Nanobody variants against a Bacillales DUF5348 domain-containing protein

Target sequence: MSRGILVFDQSEQEWRAWIGQEAYYIVQGDTFELRVQNRYFRAFLEKDWEWFVTLNYEVVFTLHPQEVYKIRINKQHHMKVGTPF

Starting nanobody (numbered sequentially, not by an antibody scheme): EVQLLESGGGEVQPGGSLRLSCAASGFTVSTYNMSWYRQAPGKQREWVSTIFWQGYGIYAESVKGRFTISRDNAKNTLYLQMSSLRAEDTAVYYCATPASPSSTRIGPDDMAYWGQGTLVTVKP

Computed backbone of the complex, before any changes:
Amino acid sequence: MSRGILVFDQSEQEWRAWIGQEAYYIVQGDTFELRVQNRYFRAFLEKDWEWFVTLNYEVVFTLHPQEVYKIRINKQHHMKVGTPF
Amino acid sequence: EVQLLESGGGEVQPGGSLRLSCAASGFTVSTYNMSWYRQAPGKQREWVSTIFWQGYGIYAESVKGRFTISRDNAKNTLYLQMSSLRAEDTAVYYCATPASPSSTRIGPDDMAYWGQGTLVTVKP
């Protein structure tokens, strides 16, 4: 698991995981770990009216596009965004 | 019309500090992922730092812990606070923005607007 941040892209209306200088797609149906109050929880990403995750298969947690979240991902499970620096 | 104007460059001794400013007009800085780049003589432009529209900053490994990106939304201005400057930091520094708000493509070919640049010289 690699540590990073979850950032919303308003132009694409999609979330991105940033791990160092690399970006990865995070789409509906993806699983990752979300940091809440210094603990990591398994998060399953969905959208209805708003973006939300289901934490540990039970608790709904709304994601706000204006916020930056701390996460962990398995890079092998997500497509890398092709971005030259 | 979009304009970016950098200022604050100059000569400084190793270990010194400078604060660069990028005054923006024609758009609202707080809605864009804004970046600093630098270009040393004979080298390609190098990404330095990005502040995401949410206010979170990320940094190139070579400057992490020494540089701080920030903004003043009331002044529509982006900043780069540089400390512990080294000879390798000598470059022309540019601020830049992509064409679209909050775009996560932050490579030099993804930037639609560039400032004129401000020279930072760290004496040997």
């Amino acid at each position: 698991m690699s540590r990073g941040i979850l950032v919303f892209d308003q132009s694409e209306q999609e979330w991105r995981a940033w791990i160092g200088q690399e970006a990865y797609y995070i789409v509906q149906g993806d699983t990752f770990e979300l940091r809440v109050q210094n603990r990591y929880f398994r998060a399953f990403l969905e959208k209805d009216w708003e973006w939300f995750v289901t934490l540990n298969y039970e608790v709904v947690f709304t994601l706000h596009p204006q916020e930056v979240y701390k996460i962990r991902i398995n890079k092998q499970h997500h497509m890398k965004v092709g971005t030259p620096f | 019309e979009v304009q970016l104007l950098e200022s604050g460059g100059g000569e400084v001794q190793p270990g010194g500090s400078l604060r660069l400013s990028c005054a923006a007009s024609g758009f609202t800085v707080s809605t864009y992922n804004m970046s600093w780049y630098r270009q040393a003589p004979g080298k390609q432009r190098e990404w330095v730092s990005t502040i995401f529209w949410q206010g979170y900053g990320i940094y190139a490994e070579s400057v992490k812990g020494r540089f701080t990106i920030s903004r003043d939304n009331a002044k529509n201005t982006l900043y780069l606070q540089m400390s512990s400057l080294r000879a390798e930091d000598t470059a022309v520094y540019y601020c830049a923005t992509p064409a679209s708000p909050s775009s996560t493509r932050i490579g030099p070919d993804d930037m639609a607007y560039w400032g004129q640049g401000t020279l930072v010289t760290v004496k040997p």

The structures and the direction of every binding change were computed, and none was checked by experiment.

Candidate 1. T104A, in the binder's CDR3, was favored by the calculation over the starting design and became the current lead. Alanine kept the backbone hydrogen bond to target D9 and the packing against R16, but gave up threonine's other contacts with target D9 and W18. Binder W53 gained packing against target F8, and binder P101 a backbone hydrogen bond to target S11, so the smaller side chain may have let the loops settle closer.

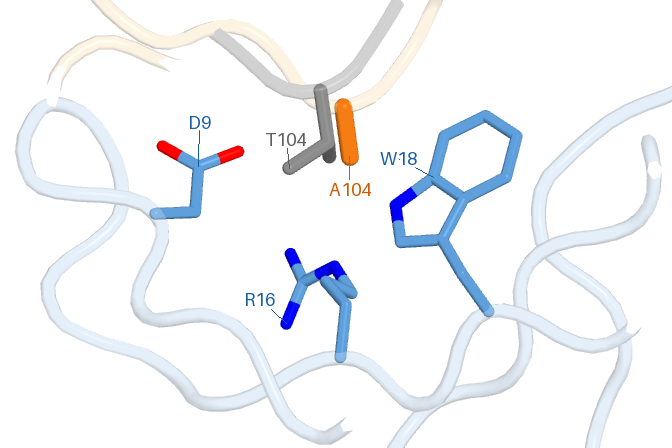
T104A beside target D9, R16 and W18, with the old side chain gray, the new one orange and target residues blue. The close-ups each come from a single predicted structure, whose polar contacts are dashed; the text follows the consensus of the predictions, so the two can differ.

Candidate 2. Y56L in CDR2 with S102R in CDR3 was strongly disfavored. In the lead, the tyrosine lay against target I5 and V68, and the serine hydrogen-bonded to the backbone of target Q10 and S11. The variant could not be placed reliably on the target, and the effects of the mutations could not be separated.

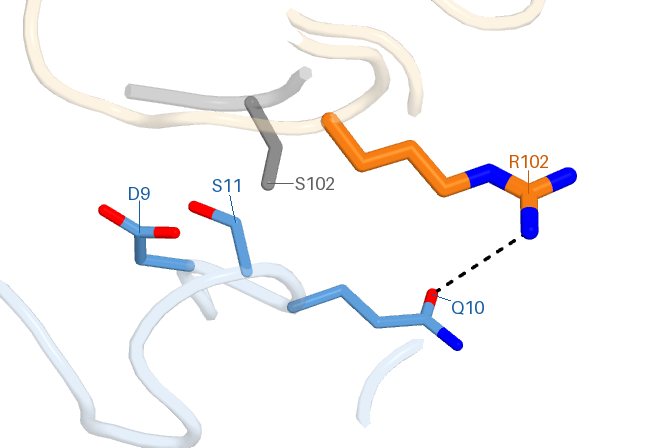
S102R beside target D9, Q10 and S11.

Candidate 3. The calculation disfavored Y56W. Tryptophan kept tyrosine's packing against target I5 and V68 and also reached K70. The contacts did not explain the decline, but a larger ring touching more of the target brought no advantage.

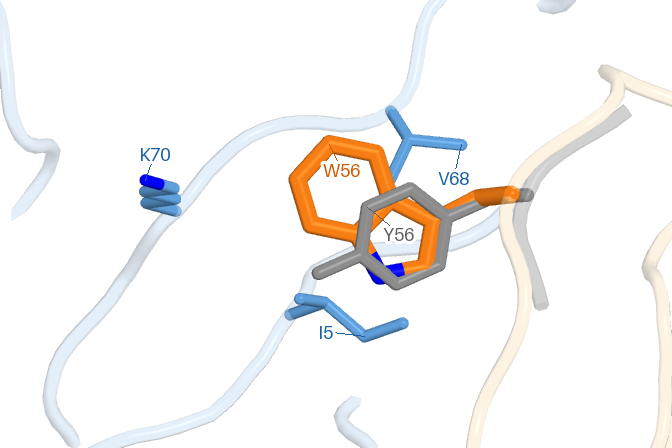
Y56W with target I5, V68 and K70.

Candidate 4. Y56L and I58L in CDR2, with I106F in CDR3, were heavily disfavored and gave no dependable complex. Both isoleucines had rested against target W18, and the tyrosine against target I5 and V68. All the replacements were hydrophobic, suggesting that shape mattered as well as nonpolar character.

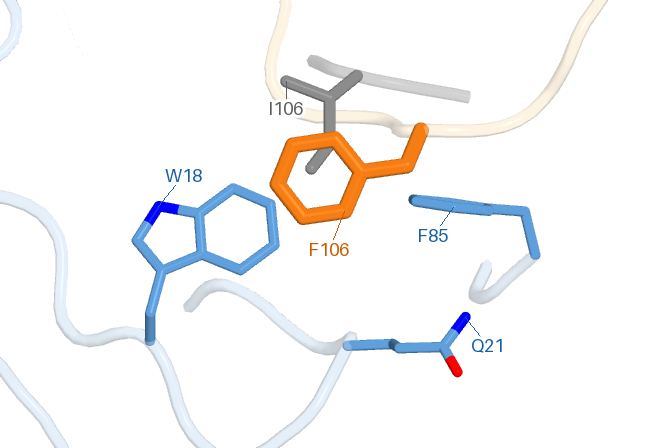
I106F laid onto the lead's pose, near target W18, Q21 and F85.

Candidate 5. The CDR3 mutations P101M, S103K and A104M were strongly disfavored, leaving the binding mode uncertain. Binder P101 and A104 had made backbone hydrogen bonds to target S11 and D9, respectively, while the serine only grazed those residues. Long side chains may have crowded a loop that approached through its backbone.

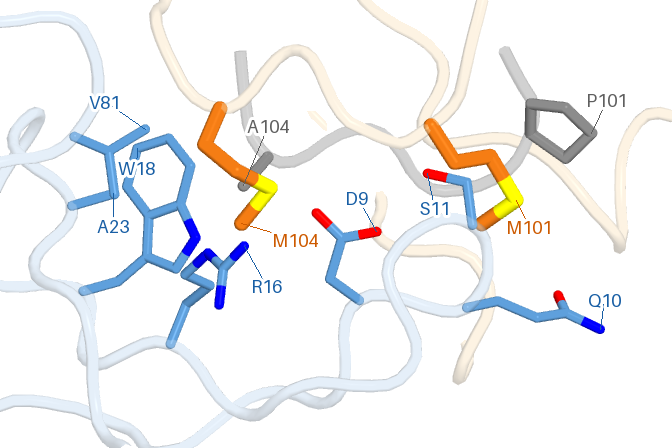
A104M and P101M among target D9, Q10, S11, R16, W18, A23 and V81.

Candidate 6. Y56N was disfavored by a wide margin, and no reliable pose emerged. Short, polar asparagine probably could not cover the nonpolar side chains of target I5 and V68 as the tyrosine ring had.

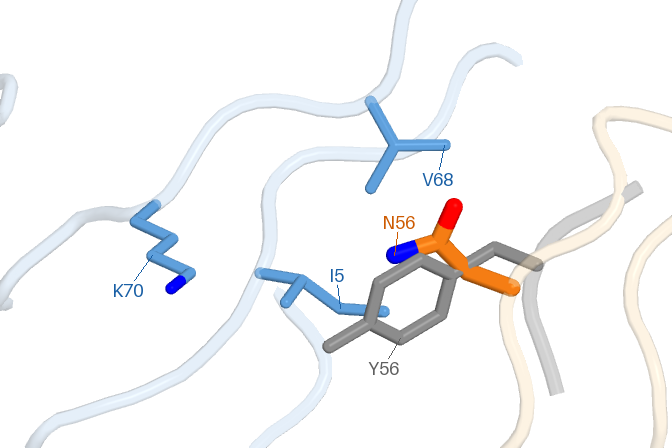
Y56N with target I5, V68 and K70.

Candidate 7. Q54M in CDR2, with S100T and P108L in CDR3, was favored, and all three joined T104A in the current lead. Methionine lost glutamine's hydrogen bonds to the backbone of target F8 and P65 but still packed against Q66 and V68, the latter a plausible partner for a nonpolar chain. Position 100 still only brushed target S11, and leucine lost proline's contact with target F85. Elsewhere, binder framework Y37 and the I106 backbone gained hydrogen bonds to target Q21, binder A104 met target V81, and binder I58 eased off target W18. This comparison could not assign the gain to one mutation.

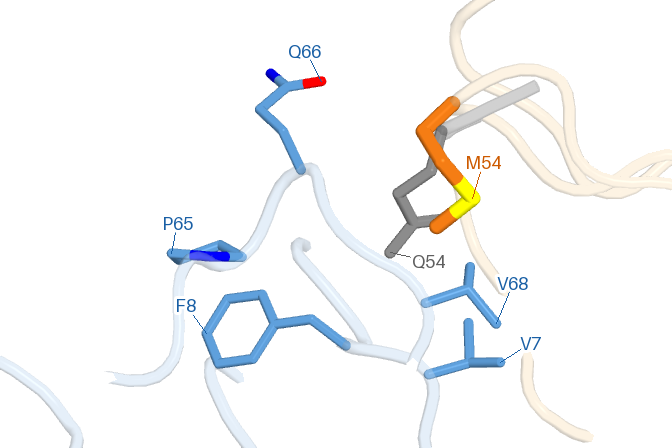
Q54M beside target V7, F8, P65, Q66 and V68.

Candidate 8. R105G in CDR3 was strongly disfavored. Arginine had packed against target V81, whereas glycine only skimmed target W18. The binder shifted, losing hydrogen bonds from its Y37, P101 and S102 to target Q21, S11 and D9, respectively. Glycine may have left this version of the loop too flexible.

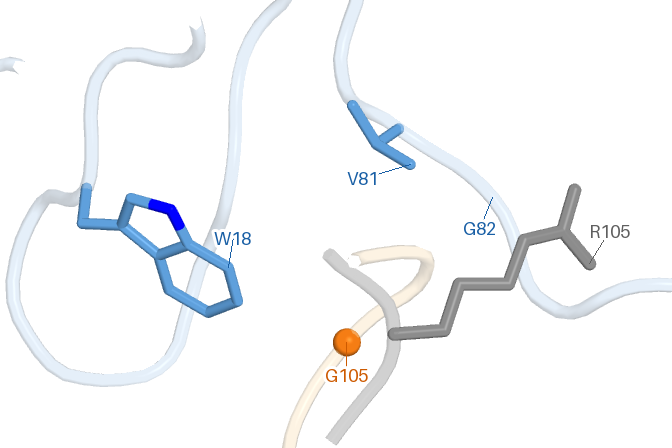
R105G near target W18, V81 and G82.

Candidate 9. T100S with R105G was also heavily disfavored. Serine lost threonine's light touch on target S11, and glycine traded packing against target V81 for glancing contact with W18 and Q21. The pose moved again, breaking hydrogen bonds from binder P101 and S102 to the target's Q10–S11 loop. Serine at 100 thus did not rescue the glycine.

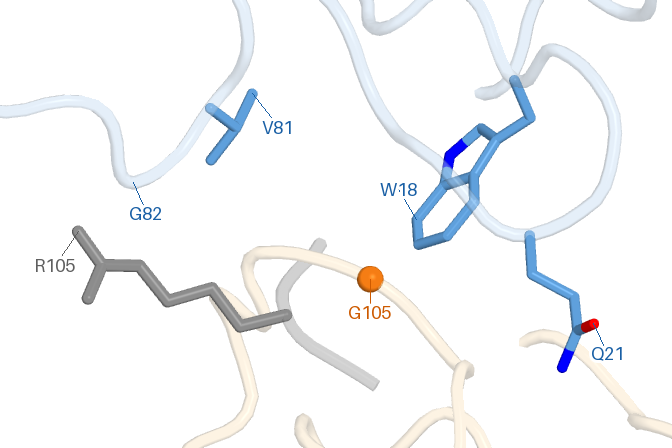
R105G near target W18, Q21, V81 and G82.

Candidate 10. The reversion L108P was disfavored by the calculation. Neither residue held a steady contact with the target here, so leucine's advantage was probably indirect, through loop shape. With proline, binder R105 gained packing against target G82, but hydrogen bonds were lost from binder Y37 and I106 to target Q21 and from binder S102 to target S11.

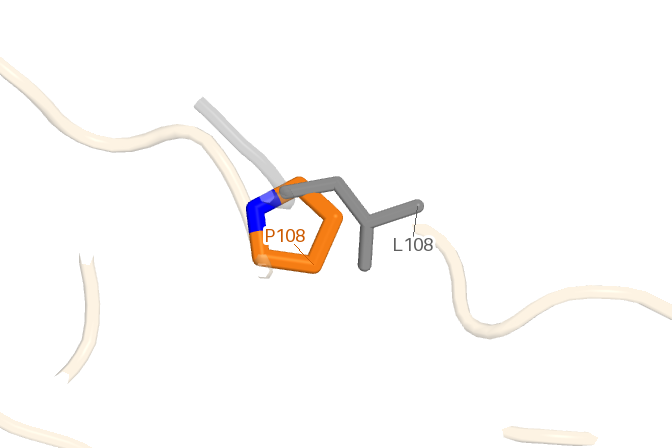
L108P, with no target residue close enough to be drawn.

Candidate 11. Y56I, P101A and S102R together were strongly disfavored and yielded no trustworthy pose. They removed the ring covering target I5 and V68 and altered the residues hydrogen-bonded to target D9, Q10 and S11. Arginine might have been expected to pair with acidic D9, but any such benefit did not carry the combination.

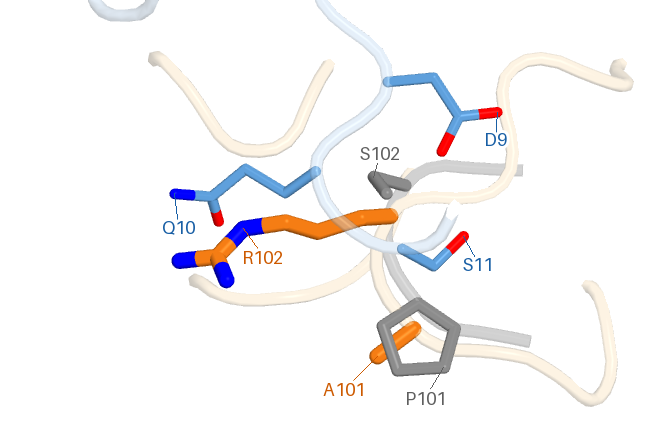
S102R and P101A laid onto the lead's pose, beside target D9, Q10 and S11.

Candidate 12. The calculation heavily disfavored I58L with S102N and S103D, and could not settle on a complex. Binder I58 and S103 had been marginal contacts, whereas S102 hydrogen-bonded to target D9 and the Q10–S11 backbone. Asparagine may have fitted that site poorly, or the new aspartate may have been repelled by target D9.

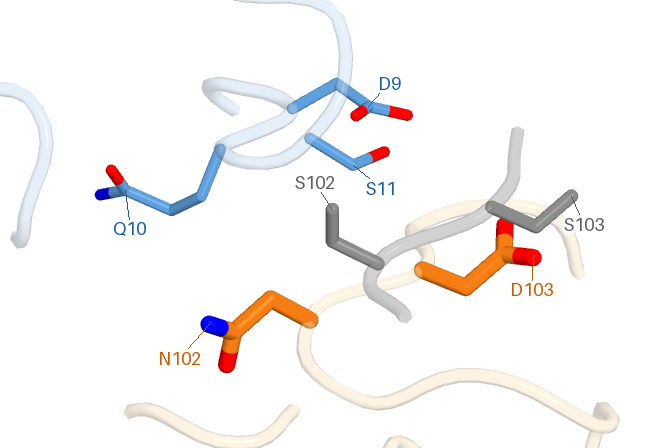
S102N and S103D beside target D9, Q10 and S11.

Candidate 13. W53Q in CDR2 with I106N in CDR3 was strongly disfavored, with no reliable placement. The tryptophan had hydrogen-bonded to the backbone of target F8 and packed against F8, Q10, P65 and Q66, while the isoleucine lay against target W18 and Q21. Polar amides probably could not replace that packing, though neither mutation was tried alone.

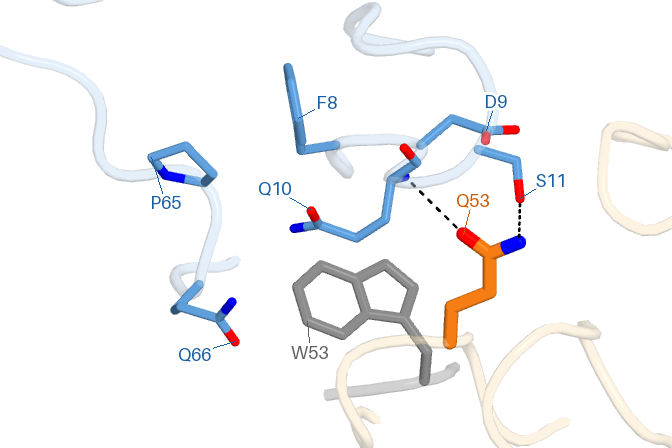
W53Q among target F8, D9, Q10, S11, P65 and Q66.

Candidate 14. Y56R, with S103T and G107S in CDR3, was disfavored by a large margin. Arginine still lay against target I5 and V68, and positions 103 and 107 had little target contact before or after. However, binder S102 lost its hydrogen bond to target D9, and binder I106 its bond and packing with target Q21, suggesting a disturbed CDR3.

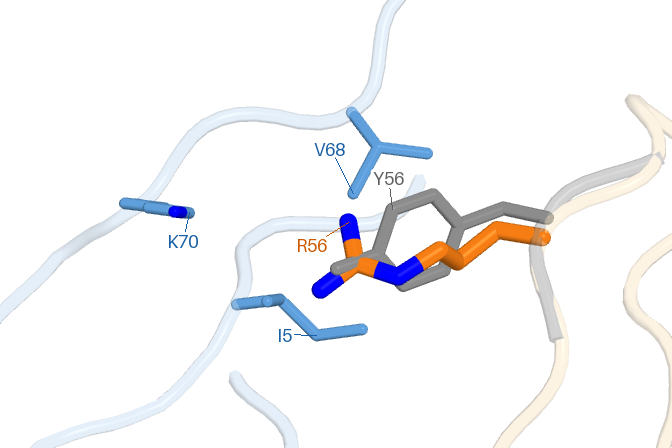
Y56R with target I5, V68 and K70.

Candidate 15. W53T, M54Y and R105E were strongly disfavored, and the modelled complex was unreliable. Threonine removed the broad ring between target F8 and Q66, tyrosine added bulk by target Q66 and V68, and glutamate reversed the charge beside target V81. Any of these could have contributed.

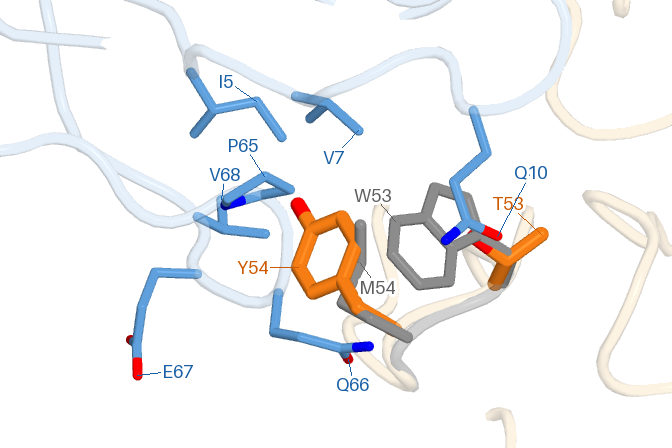
M54Y and W53T laid onto the lead's pose, near target I5, V7, Q10 and P65 through V68.

Candidate 16. P101T was disfavored. Threonine preserved the backbone hydrogen bond to target S11, so the contacts offered no explanation. Proline's ring may have helped hold CDR3 in shape.

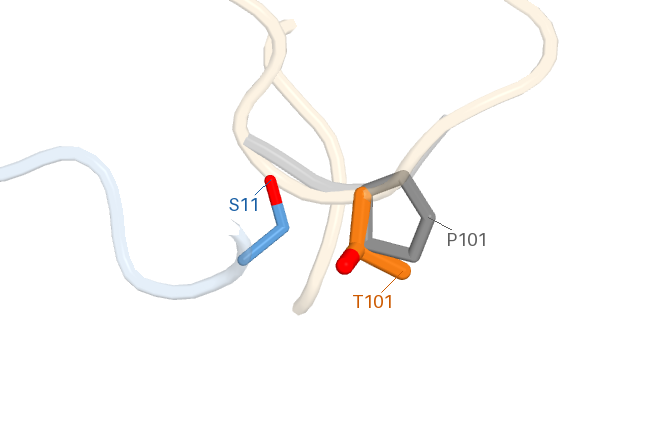
P101T beside target S11.

Candidate 17. S103P with R105G was favored by the calculation, and both mutations entered the current lead. Proline brushed target W18, as serine had, and also A23 and V81. Glycine gave up arginine's packing against target V81 and lightly touched W18, Q21 and E22. Binder A104 and I106 gained backbone-to-backbone hydrogen bonds with target A23 and Q21, respectively, while bonds from binder Y37, P101 and S102 to target Q21, S11 and Q10 were lost. Since R105G alone had been strongly disfavored, rigid proline and flexible glycine may together have let the loop pair with the target's backbone. S103P was not tried alone.

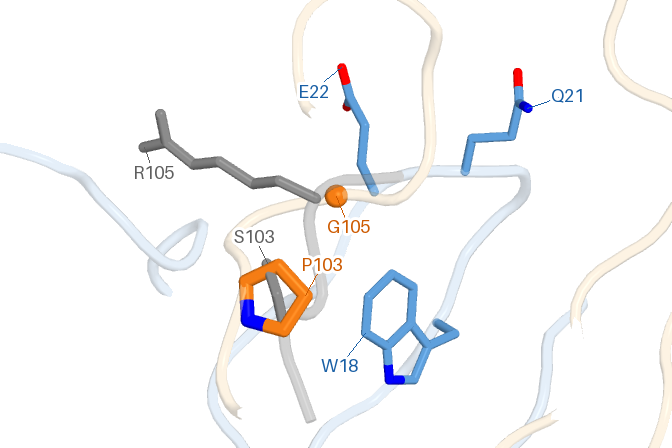
R105G and S103P near target W18, Q21 and E22, with the old binder laid onto the new pose.

Candidate 18. F52P in CDR2, with A104D and D110Q in CDR3, was heavily disfavored and gave no credible pose. Proline removed the ring that covered target I5, V7 and W18, and aspartate put a charge where alanine had met nonpolar target V81. Both seemed likelier causes than the change at binder D110, which had only grazed target Q21.

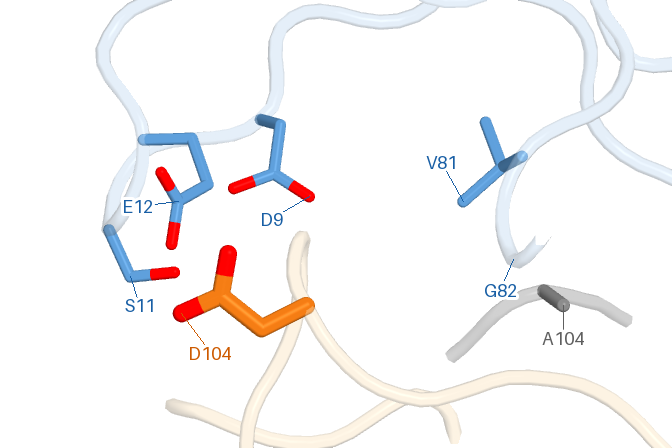
A104D laid onto the lead's pose, near target D9, S11, E12, V81 and G82.

Candidate 19. P103E was strongly disfavored, and the binder could no longer be placed with confidence. Proline had made only light contact with target W18, A23 and V81, so its value probably lay in restraining the glycine-containing loop, although the added charge may also have hurt.

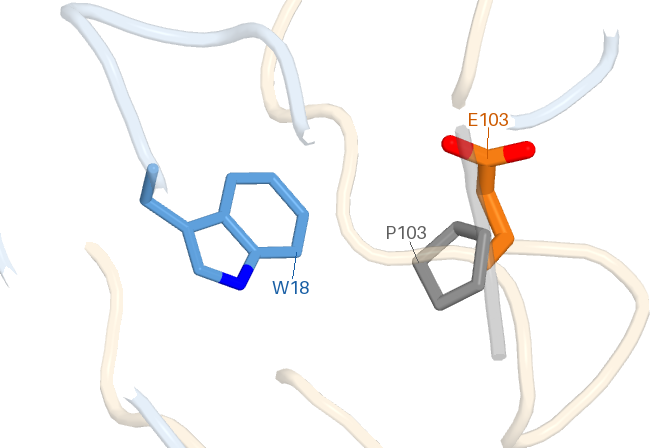
P103E laid onto the lead's pose, beside target W18.

The best design overall was candidate 17, carrying Q54M, S100T, S103P, T104A, R105G and P108L. The calculation strongly favored it over the start and predicted its interface with confidence.

Final sequence: EVQLLESGGGEVQPGGSLRLSCAASGFTVSTYNMSWYRQAPGKQREWVSTIFWMGYGIYAESVKGRFTISRDNAKNTLYLQMSSLRAEDTAVYYCATPATPSPAGIGLDDMAYWGQGTLVTVKP

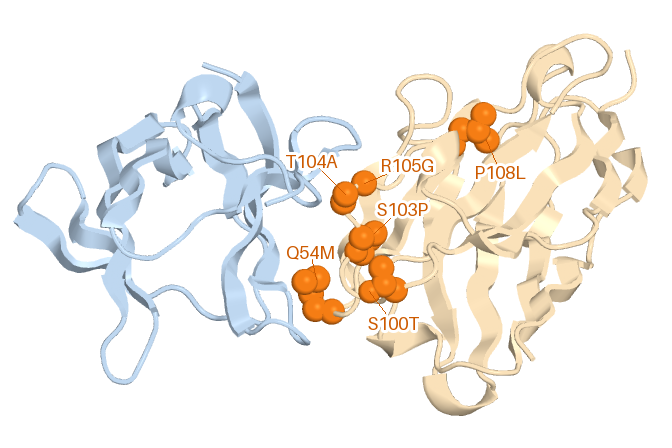
The final complex, with the target pale blue, the binder pale orange and side chains that differ from the start as orange spheres.

The predictions favored a binder that met this target with aromatic side chains in CDR2: F52 on target I5, V7 and W18, W53 among target F8, Q10, P65 and Q66, and Y56 on target I5 and V68. Only position 56 of these was varied alone, and tyrosine was preferred to both a larger ring and a small amide. Binder M54 added flexible, nonpolar packing against target Q66 and V68, and framework W47 rested on target Q21.

In CDR3, the predictions favored a small hydrogen-bonding S102 at target D9, a small A104 at target A23 and V81, and a branched, nonpolar I106 at target W18 and Q21. Binder P101, P103 and L108 appeared to help through loop shape, despite little direct contact in the final model. The calculations argued against removing the CDR2 rings, against glycine at 105 without proline at 103, and against combinations placing long or charged side chains at binder positions 102 to 104.